User: What surface does this nanobody cover on its target, a DUF3081 domain-containing protein from Thalassotalea?

Target sequence, possibly a single domain: MKLNKHLLVFNHIISHGEHKDGKYWLENLSAWHDLDGYTCFLGYKDLVMTIYFHNRFNFDYQDKQTLEKFHRIIERYELDAHE

Starting nanobody: QVQLQESGGGLVQAGGSLRLSCAASGRTLSNFSMGWFRQAPGTEREFVAAIHGSDDYTYYADSVKGRFTISIDKAKNTVYLQMNSLKPEDTAVYYCAAADTSPNVPAETYWGQGTQVTVSS

Predicted structure:
Amino acid sequence: MKLNKHLLVFNHIISHGEHKDGKYWLENLSAWHDLDGYTCFLGYKDLVMTIYFHNRFNFDYQDKQTLEKFHRIIERYELDAHE
Amino acid sequence: QVQLQESGGGLVQAGGSLRLSCAASGRTLSNFSMGWFRQAPGTEREFVAAIHGSDDYTYYADSVKGRFTISIDKAKNTVYLQMNSLKPEDTAVYYCAAADTSPNVPAETYWGQGTQVTVSS
């Protein structure tokens, strides 16, 4: 899986989201960092995607339908071209 | 809520080894990142090492890579830092840290009280 879109969406949420409770929130998504300040988290409902260096990642979720919806949300996410 | 208690600090000669322990209570560590930070007098607290509890991925500051090893015993709710080939520059108060990585809770970092490590030349 290629992570280019995930990182763009992460940066978009950090830049435009509401900072609350240690996370950035925008629409149905949240974004925050791990202890090292570099590892990235994307949240959607009870799903968390963890993005490490070197395109390594992990998904924590209970329902596969939530993962499928998350993939579609990221794929279809509209980013402002001039941001 | 999570409470963290470090142990294992002390005085050691350069080139020696110490093993730090951090016992967690209040919650299981499977949804947490656990790590170690250190702070020497007159400096800012710096990252040392962490382990991500859900997939056990480990990562280290460049200054300790190859010398320090972080590990976790989930049955004991305890994270360890094995420190080998210690140098005087490693002298600091070492703090255990935990962060709940769950999507539906506030992103909070919990800290221990710290344990002193002193490396003499």
């Amino acid at each position: 899986m290629k992570l280019n879109k995930h990182l763009l969406v992460f940066n978009h949420i950090i830049s435009h989201g509401e900072h609350k409770d240690g996370k950035y929130w925008l629409e149905n998504l949240s974004a925050w960092h791990d202890l090292d300040g570099y590892t990235c988290f994307l949240g959607y409902k009870d799903l968390v995607m963890t993005i490490y260096f070197h395109n390594r990642f992990n998904f924590d979720y209970q329902d596969k339908q939530t993962l499928e919806k998350f993939h579609r949300i990221i794929e279809r996410y509209e980013l402002d071209a001039h941001e | 809520q999570v409470q963290l208690q470090e142990s294992g600090g002390g005085l050691v000669q350069a080139g020696g080894s110490l093993r730090l322990s951090c016992a967690a209570s209040g919650r299981t560590l499977s949804n947490f990142s656990m790590g170690w930070f250190r702070q020497a007098p007159g400096t800012e607290r710096e990252f040392v090492a962490a382990i991500h509890g859900s997939d056990d991925y480990t990562y280290y500051a460049d200054s300790v890579k190859g010398r320090f090893t972080i590990s976790i015993d989930k049955a004991k709710n305890t994270v360890y830092l094995q420190m080998n080939s210690l140098k005087p520059e490693d002298t600091a108060v070492y703090y255990c840290a935990a962060a709940d990585t769950s999507p539906n809770v506030p992103a909070e970092t919990y800290w221990g009280q710290g344990t002193q490590v002193t490396v003499s030349s």

Expert: It covers a face of strands and the neighboring loops. CDR2 lies over the target's T50, Y52 and R56, CDR3 reaches D21, K23 and W32, and several nanobody residues surround the target loop carrying D34, L35 and D36. Numbering is sequential along each chain, with no antibody scheme. All structures and outcomes here are computed predictions, untested by experiment.

User: What does N104R in CDR3 do?

Expert: It ranks far worse than the starting design, which remains the template, meaning the best design so far. N104 only grazes the target's K23, K45 and D46, and with arginine the complex cannot be modelled reliably. A long cation may be unwelcome near those lysines.

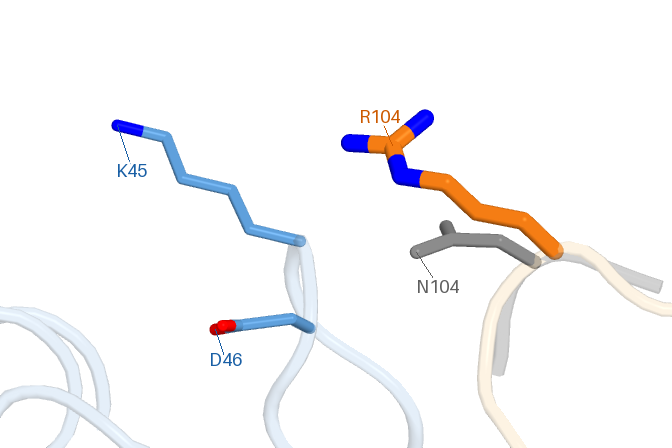
N104R overlaid on the template's pose near target K45 and D46, with the old side chain gray, the new one orange and target residues blue. In every panel, a dashed line is a polar contact in that particular model; the text goes by what most predictions agree on, which may be fewer bonds.

User: And Y57R in CDR2?

Expert: Predicted binding is greatly reduced, and the nanobody's placement becomes uncertain. Y57 rests against the target's Y52 and R56, so arginine probably trades a useful aromatic surface for charge repulsion.

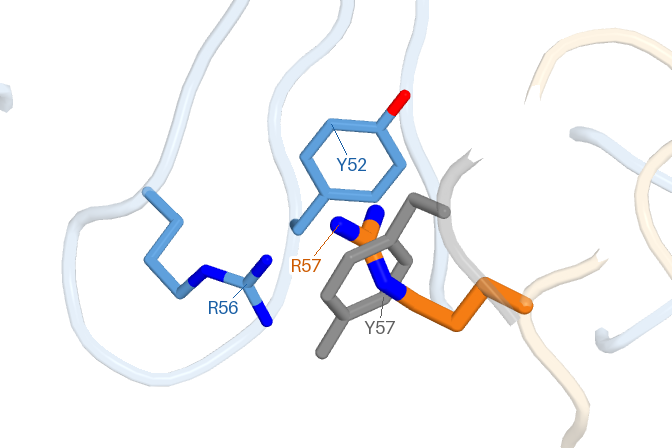
Y57R beside target Y52 and R56.

User: How about S33T in CDR1 with H52R in CDR2?

Expert: This candidate scores far below the template. S33 hydrogen-bonds to the target's D34 and touches L35, while H52 lies against the target's F41, T50 and Y52, hydrogen-bonding to the last. Both replacements add bulk, but no dependable complex emerges, and neither can be singled out.

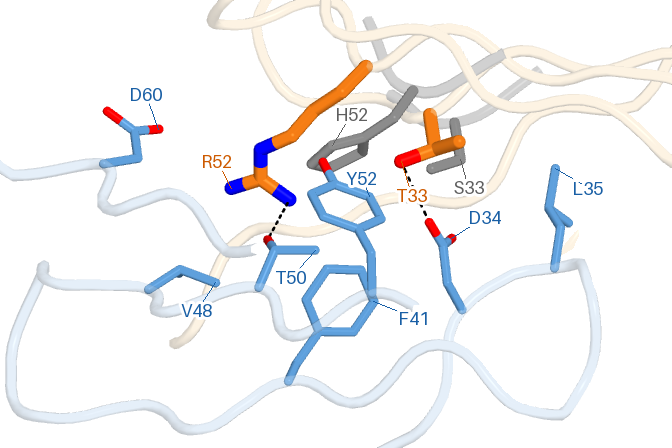
S33T and H52R among target D34, L35, F41, T50 and Y52.

User: What if Y57F is paired with A107P in CDR3?

Expert: The pair ranks far worse, with no trustworthy arrangement of the chains. A107 forms a backbone-to-backbone hydrogen bond with the target's D21 and nestles against G22, K23 and W32. Proline lacks a backbone NH and could disrupt that pairing, though Y57's missing hydroxyl may also matter.

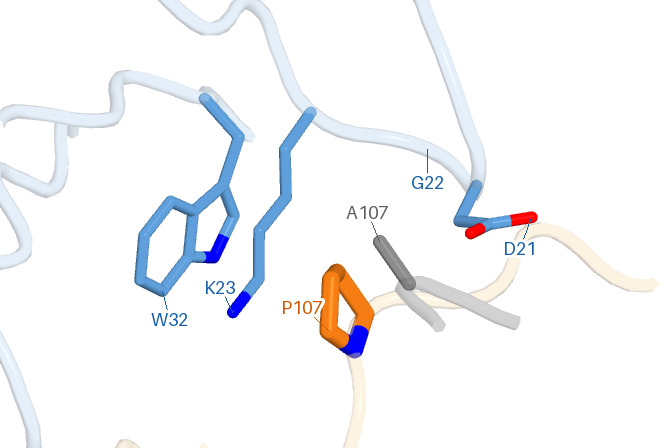
A107P near target D21, G22, K23 and W32.

User: What happens with S102Y in CDR3?

Expert: Predicted binding is essentially unchanged, so the template stays. Either residue hydrogen-bonds to the target's K23 through its backbone, which may explain why the side chain matters little. The nanobody's S54 gains a bond to target N58 without evident benefit.

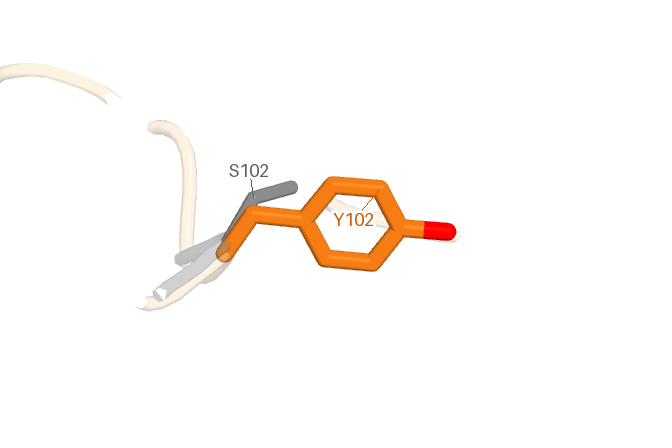
S102Y, with no target residue close enough to draw.

User: And A97V, at the base of CDR3?

Expert: It ranks about level and is not kept. Valine touches the target's L35 as alanine does. The nanobody's F47 gains contact with L35 while its H52 loses packing against target Y52, perhaps an even trade.

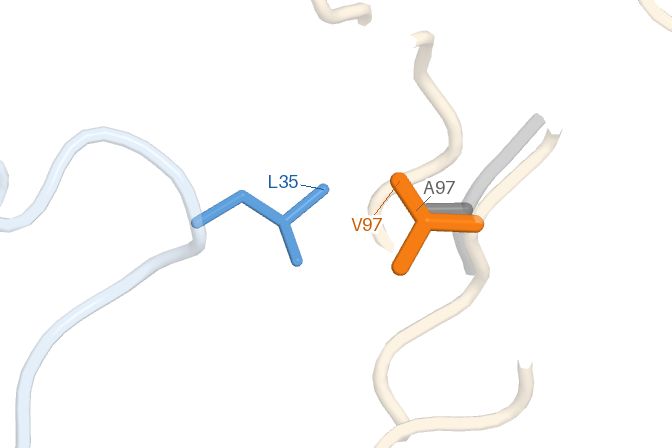
A97V next to target L35.

User: How do P106A and A107L fare together in CDR3?

Expert: They score far below the template, leaving the binding mode unresolved. P106 leans on the target's D21, and A107 fits close to G22, K23 and W32. Losing proline's rigidity or crowding in a leucine could each be responsible.

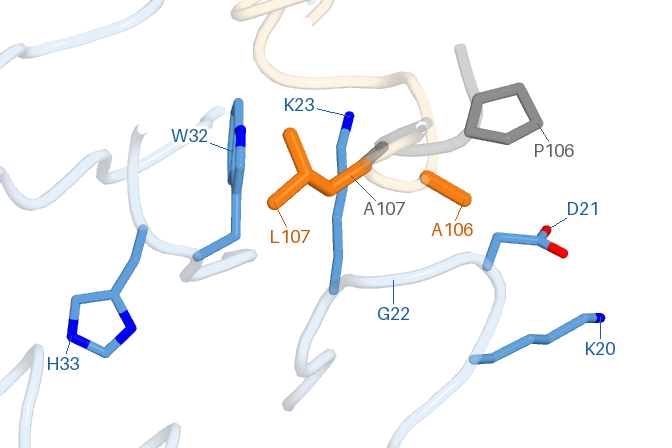
P106A and A107L overlaid on the template's pose near target D21, G22, K23 and W32.

User: What about G35D in CDR1?

Expert: Predicted binding is sharply reduced, and no convincing complex forms. The nanobody's G35 just brushes the target's L35. Aspartate would probably bury a charge against that leucine, close to the acidic D36.

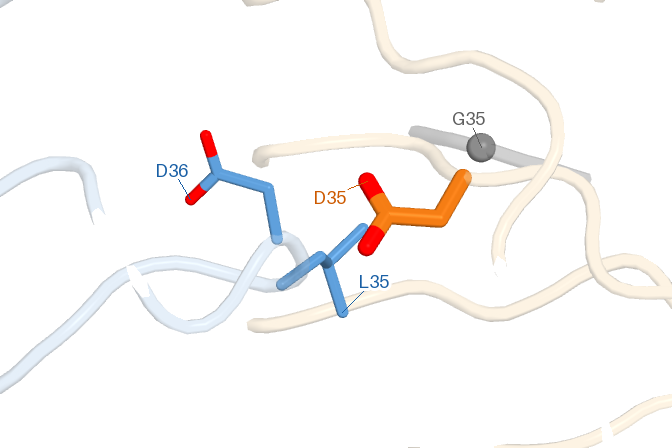
G35D overlaid on the template's pose beside target L35 and D36.

User: And Y59M in CDR2 with A99V in CDR3?

Expert: This candidate ranks worse. Methionine keeps Y59's contact with target D36 and reaches F53, but gives up the hydrogen bond to D34. Valine touches target L35 just as A99 does, and the nanobody's S54 loses its bond to target D60. The missing polar contacts may be the cost, though the two mutations cannot be separated.

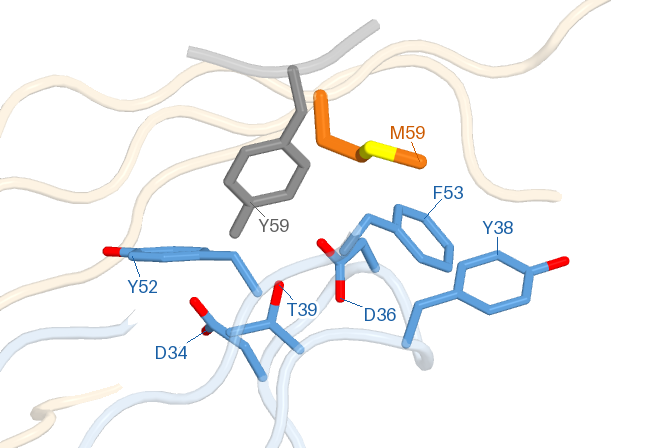
Y59M near target D34, D36 and F53.

User: What does P103Y in CDR3 do?

Expert: It scores far below the template, and its position on the target is in doubt. P103 lies against the target's D46 and V48, with its backbone bonded to K23. A large aromatic ring may simply not fit there.

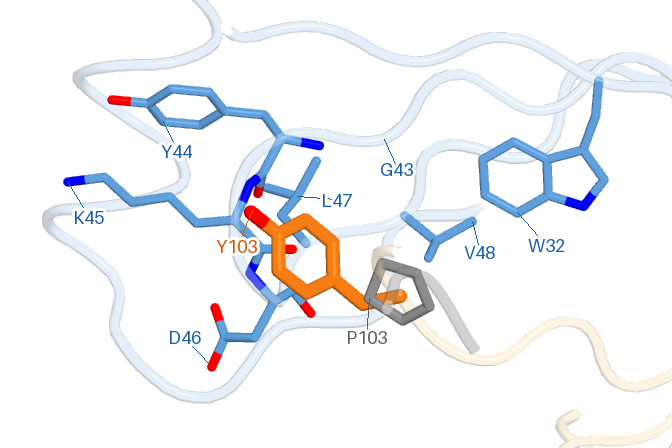
P103Y overlaid on the template's pose near target W32, K45, D46 and V48.

User: How about A99K?

Expert: Predicted binding is improved, and this candidate becomes the template. Alanine touches only the target's L35. Lysine keeps that contact, runs alongside D34 and hydrogen-bonds to the backbone of target H33. Its reach and positive charge plausibly suit this acidic loop.

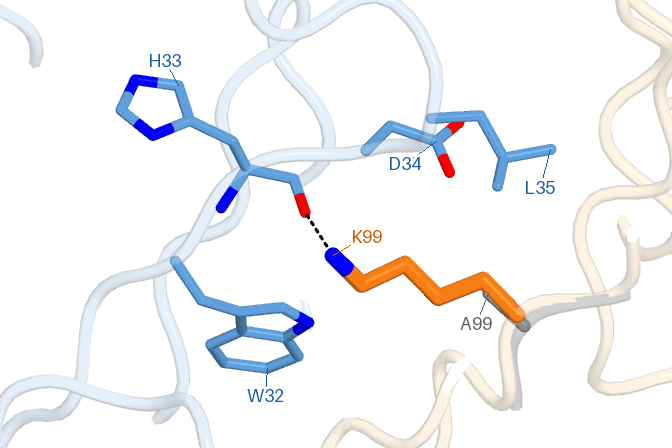
A99K beside target H33, D34 and L35.

User: With K99 in place, what about Y59F?

Expert: It ranks worse. Phenylalanine still meets the target's D36, but loses the hydrogen bond to D34 and exchanges contact with Y52 for Y38 and F53. The nanobody's S54 also lets go of target D60. Since only a hydroxyl is removed, that group appears to help anchor CDR2.

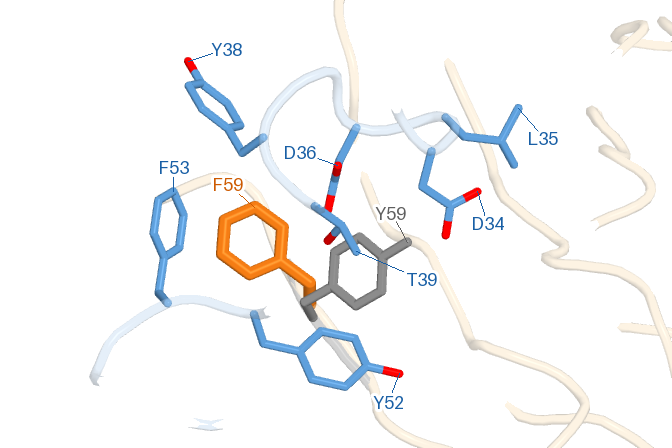
Y59F among target D34, D36, Y38, Y52 and F53.

User: And T101I with P106N, both in CDR3?

Expert: Together they score below the template. The new residues keep the old contacts with target F41 and D21, respectively. The nanobody's H52 gains a hydrogen bond to target D34, but K99 loses its bond to target H33 and S54 its bond to target D60. Either mutation could cause this shift.

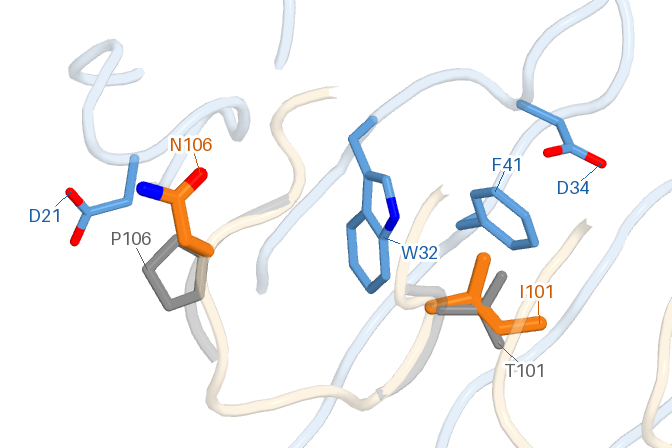
T101I and P106N near target F41 and D21.

User: What does Y59R do here?

Expert: Predicted binding is reduced. Arginine makes a salt bridge with the target's D36 and touches Y38, but gives up tyrosine's contacts with D34 and Y52. The nanobody's H52 also loses its hold on target T50 and Y52, which may outweigh the new charge pair.

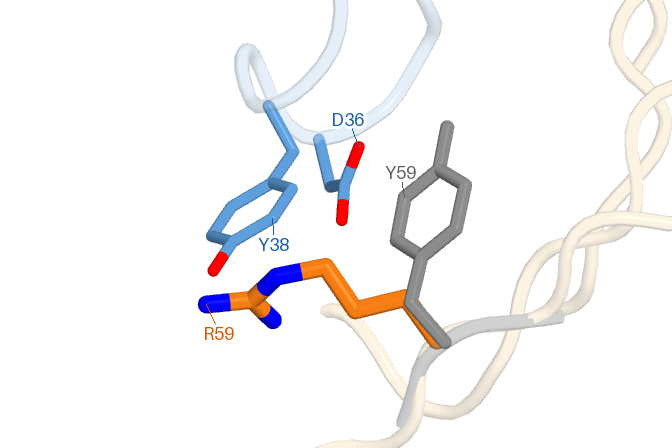
Y59R near target D36 and Y38, with the old binder overlaid on the new pose.

User: What about P103N?

Expert: It ranks far better and becomes the template, alongside K99. Asparagine preserves the backbone bond to target K23 and replaces proline's contacts with D46 and V48 with packing against W32 and G43. It also hydrogen-bonds to the target's S30 and the backbone of K45. A compact amide seems to satisfy polar groups that proline cannot, even though K99 slips away from target D34.

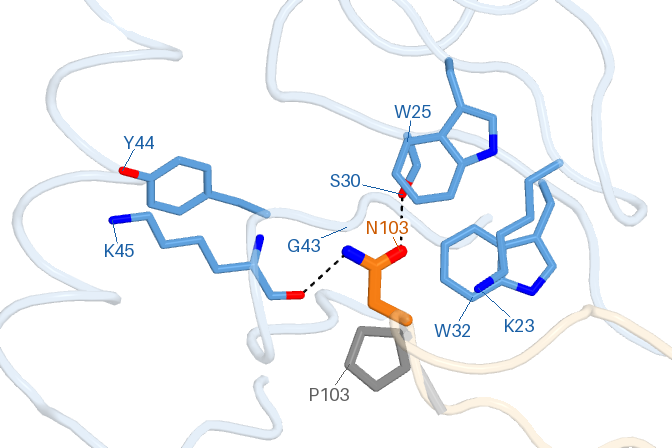
N103, from P103N, among target K23, S30, W32, G43 and K45.

User: How does Y57L compare with that template?

Expert: It scores below it. Leucine still touches the target's Y52 and R56, but may fit them less well than a flat ring does. The nanobody's H52 shifts from target T50 to F41, and its F47 loses contact with target L35.

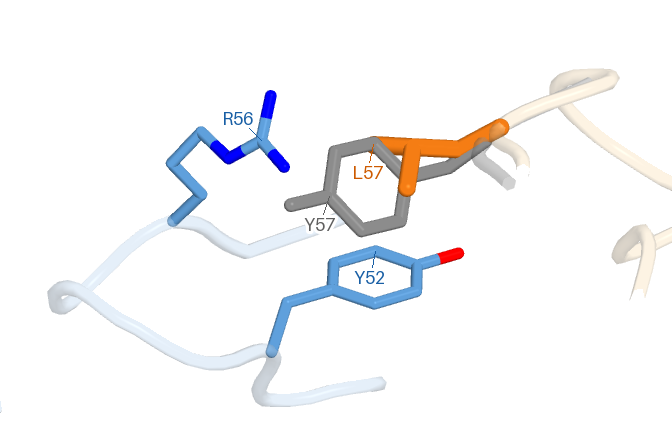
Y57L against target Y52 and R56.

User: And T101Q?

Expert: Predicted binding is greatly reduced. Glutamine meets the target's F41 as threonine does, and the only contact lost is between the nanobody's Y59 and target Y52. The contacts do not explain so large a drop.

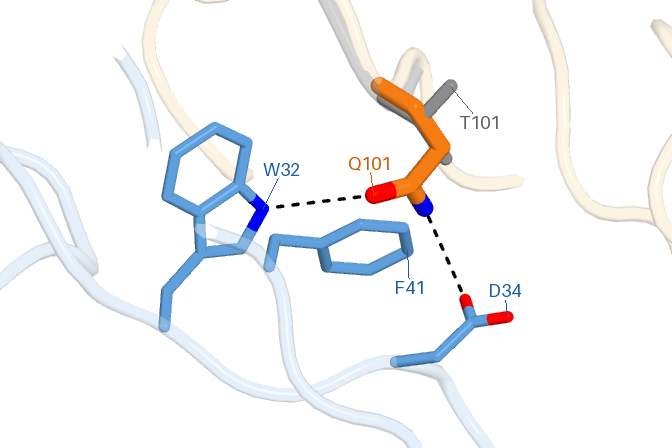
T101Q near target W32, D34 and F41.

User: What about T101P?

Expert: It too ranks far worse, again keeping target F41 while the nanobody's Y59 leaves target Y52. Threonine's small, branched, hydroxyl-bearing side chain may support the shape of CDR3 in a way these replacements cannot, but that is an inference.

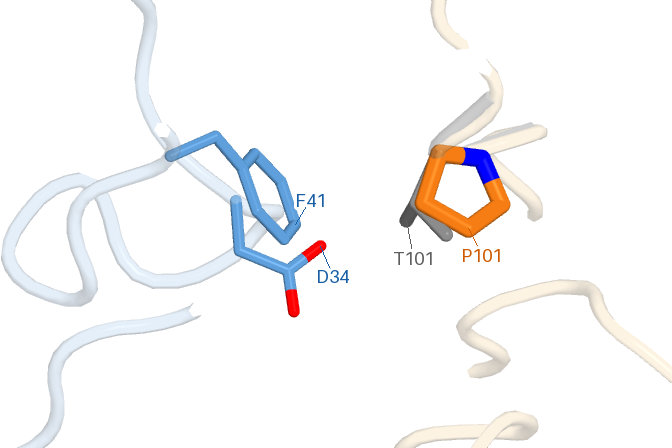
T101P near target D34 and F41.

User: What if N31T in CDR1 is combined with Y59R?

Expert: This candidate scores above the template and replaces it. Position 31 has no stable target contact with either residue. R59 now forms salt bridges with the target's D34 and D36, hydrogen-bonds to T39 and keeps tyrosine's contact with Y52, while the nanobody's A97 gains contact with target L35. That chemistry suits the acidic loop, but Y59R alone ranks worse on the template lacking N103. The difference could come from N103, T31 or both, so neither new mutation gets sole credit.

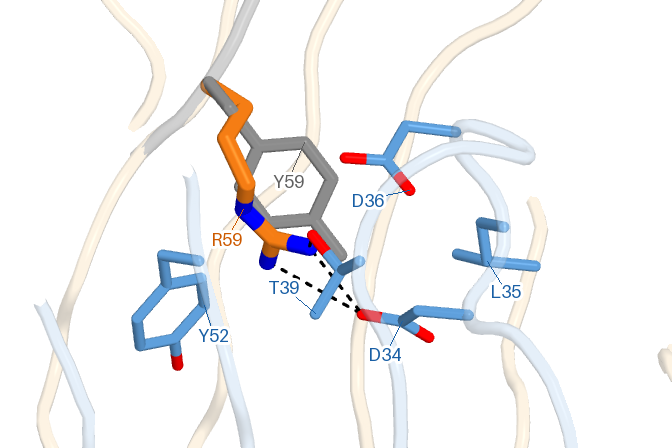
Y59R among target D34, D36, T39 and Y52.

User: Which design is best overall, and what does this target want from a binder?

Expert: The best carries N31T, Y59R, A99K and P103N. It ranks far better than the start, and its interface is predicted with confidence.

Final sequence: QVQLQESGGGLVQAGGSLRLSCAASGRTLSTFSMGWFRQAPGTEREFVAAIHGSDDYTRYADSVKGRFTISIDKAKNTVYLQMNSLKPEDTAVYYCAAKDTSNNVPAETYWGQGTQVTVSS

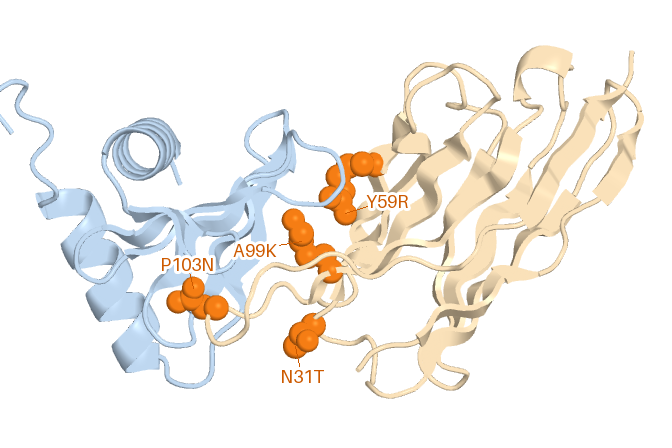
The final complex, with the target pale blue, the binder pale orange and side chains that differ from the start as orange spheres.

The predictions favor polar partners for the target's acidic loop and a nonpolar cradle for its L35. Lysine at nanobody position 99 reaches the target's H33 backbone, and the nanobody's F37, F47 and A97 surround the leucine. Position 59 does best when it bonds to target D34, through tyrosine or, in the final context, arginine.

On the strands, the predictions favor a compact amide at nanobody position 103, threonine at 101 against target F41, and tyrosine at 57 against target Y52 and R56. The best design also retains H52 and the CDR3 backbone bonds to target D21 and K23. P106 and A107 seem worth keeping, although they are changed only in paired mutations.

Tyrosine at nanobody position 102 and valine at 97 are tolerated without gain. The predictions argue against arginine at 57 or 104, aspartate at 35, a bulky ring at 103, glutamine or proline at 101, and replacements at 59 that abandon the target's D34.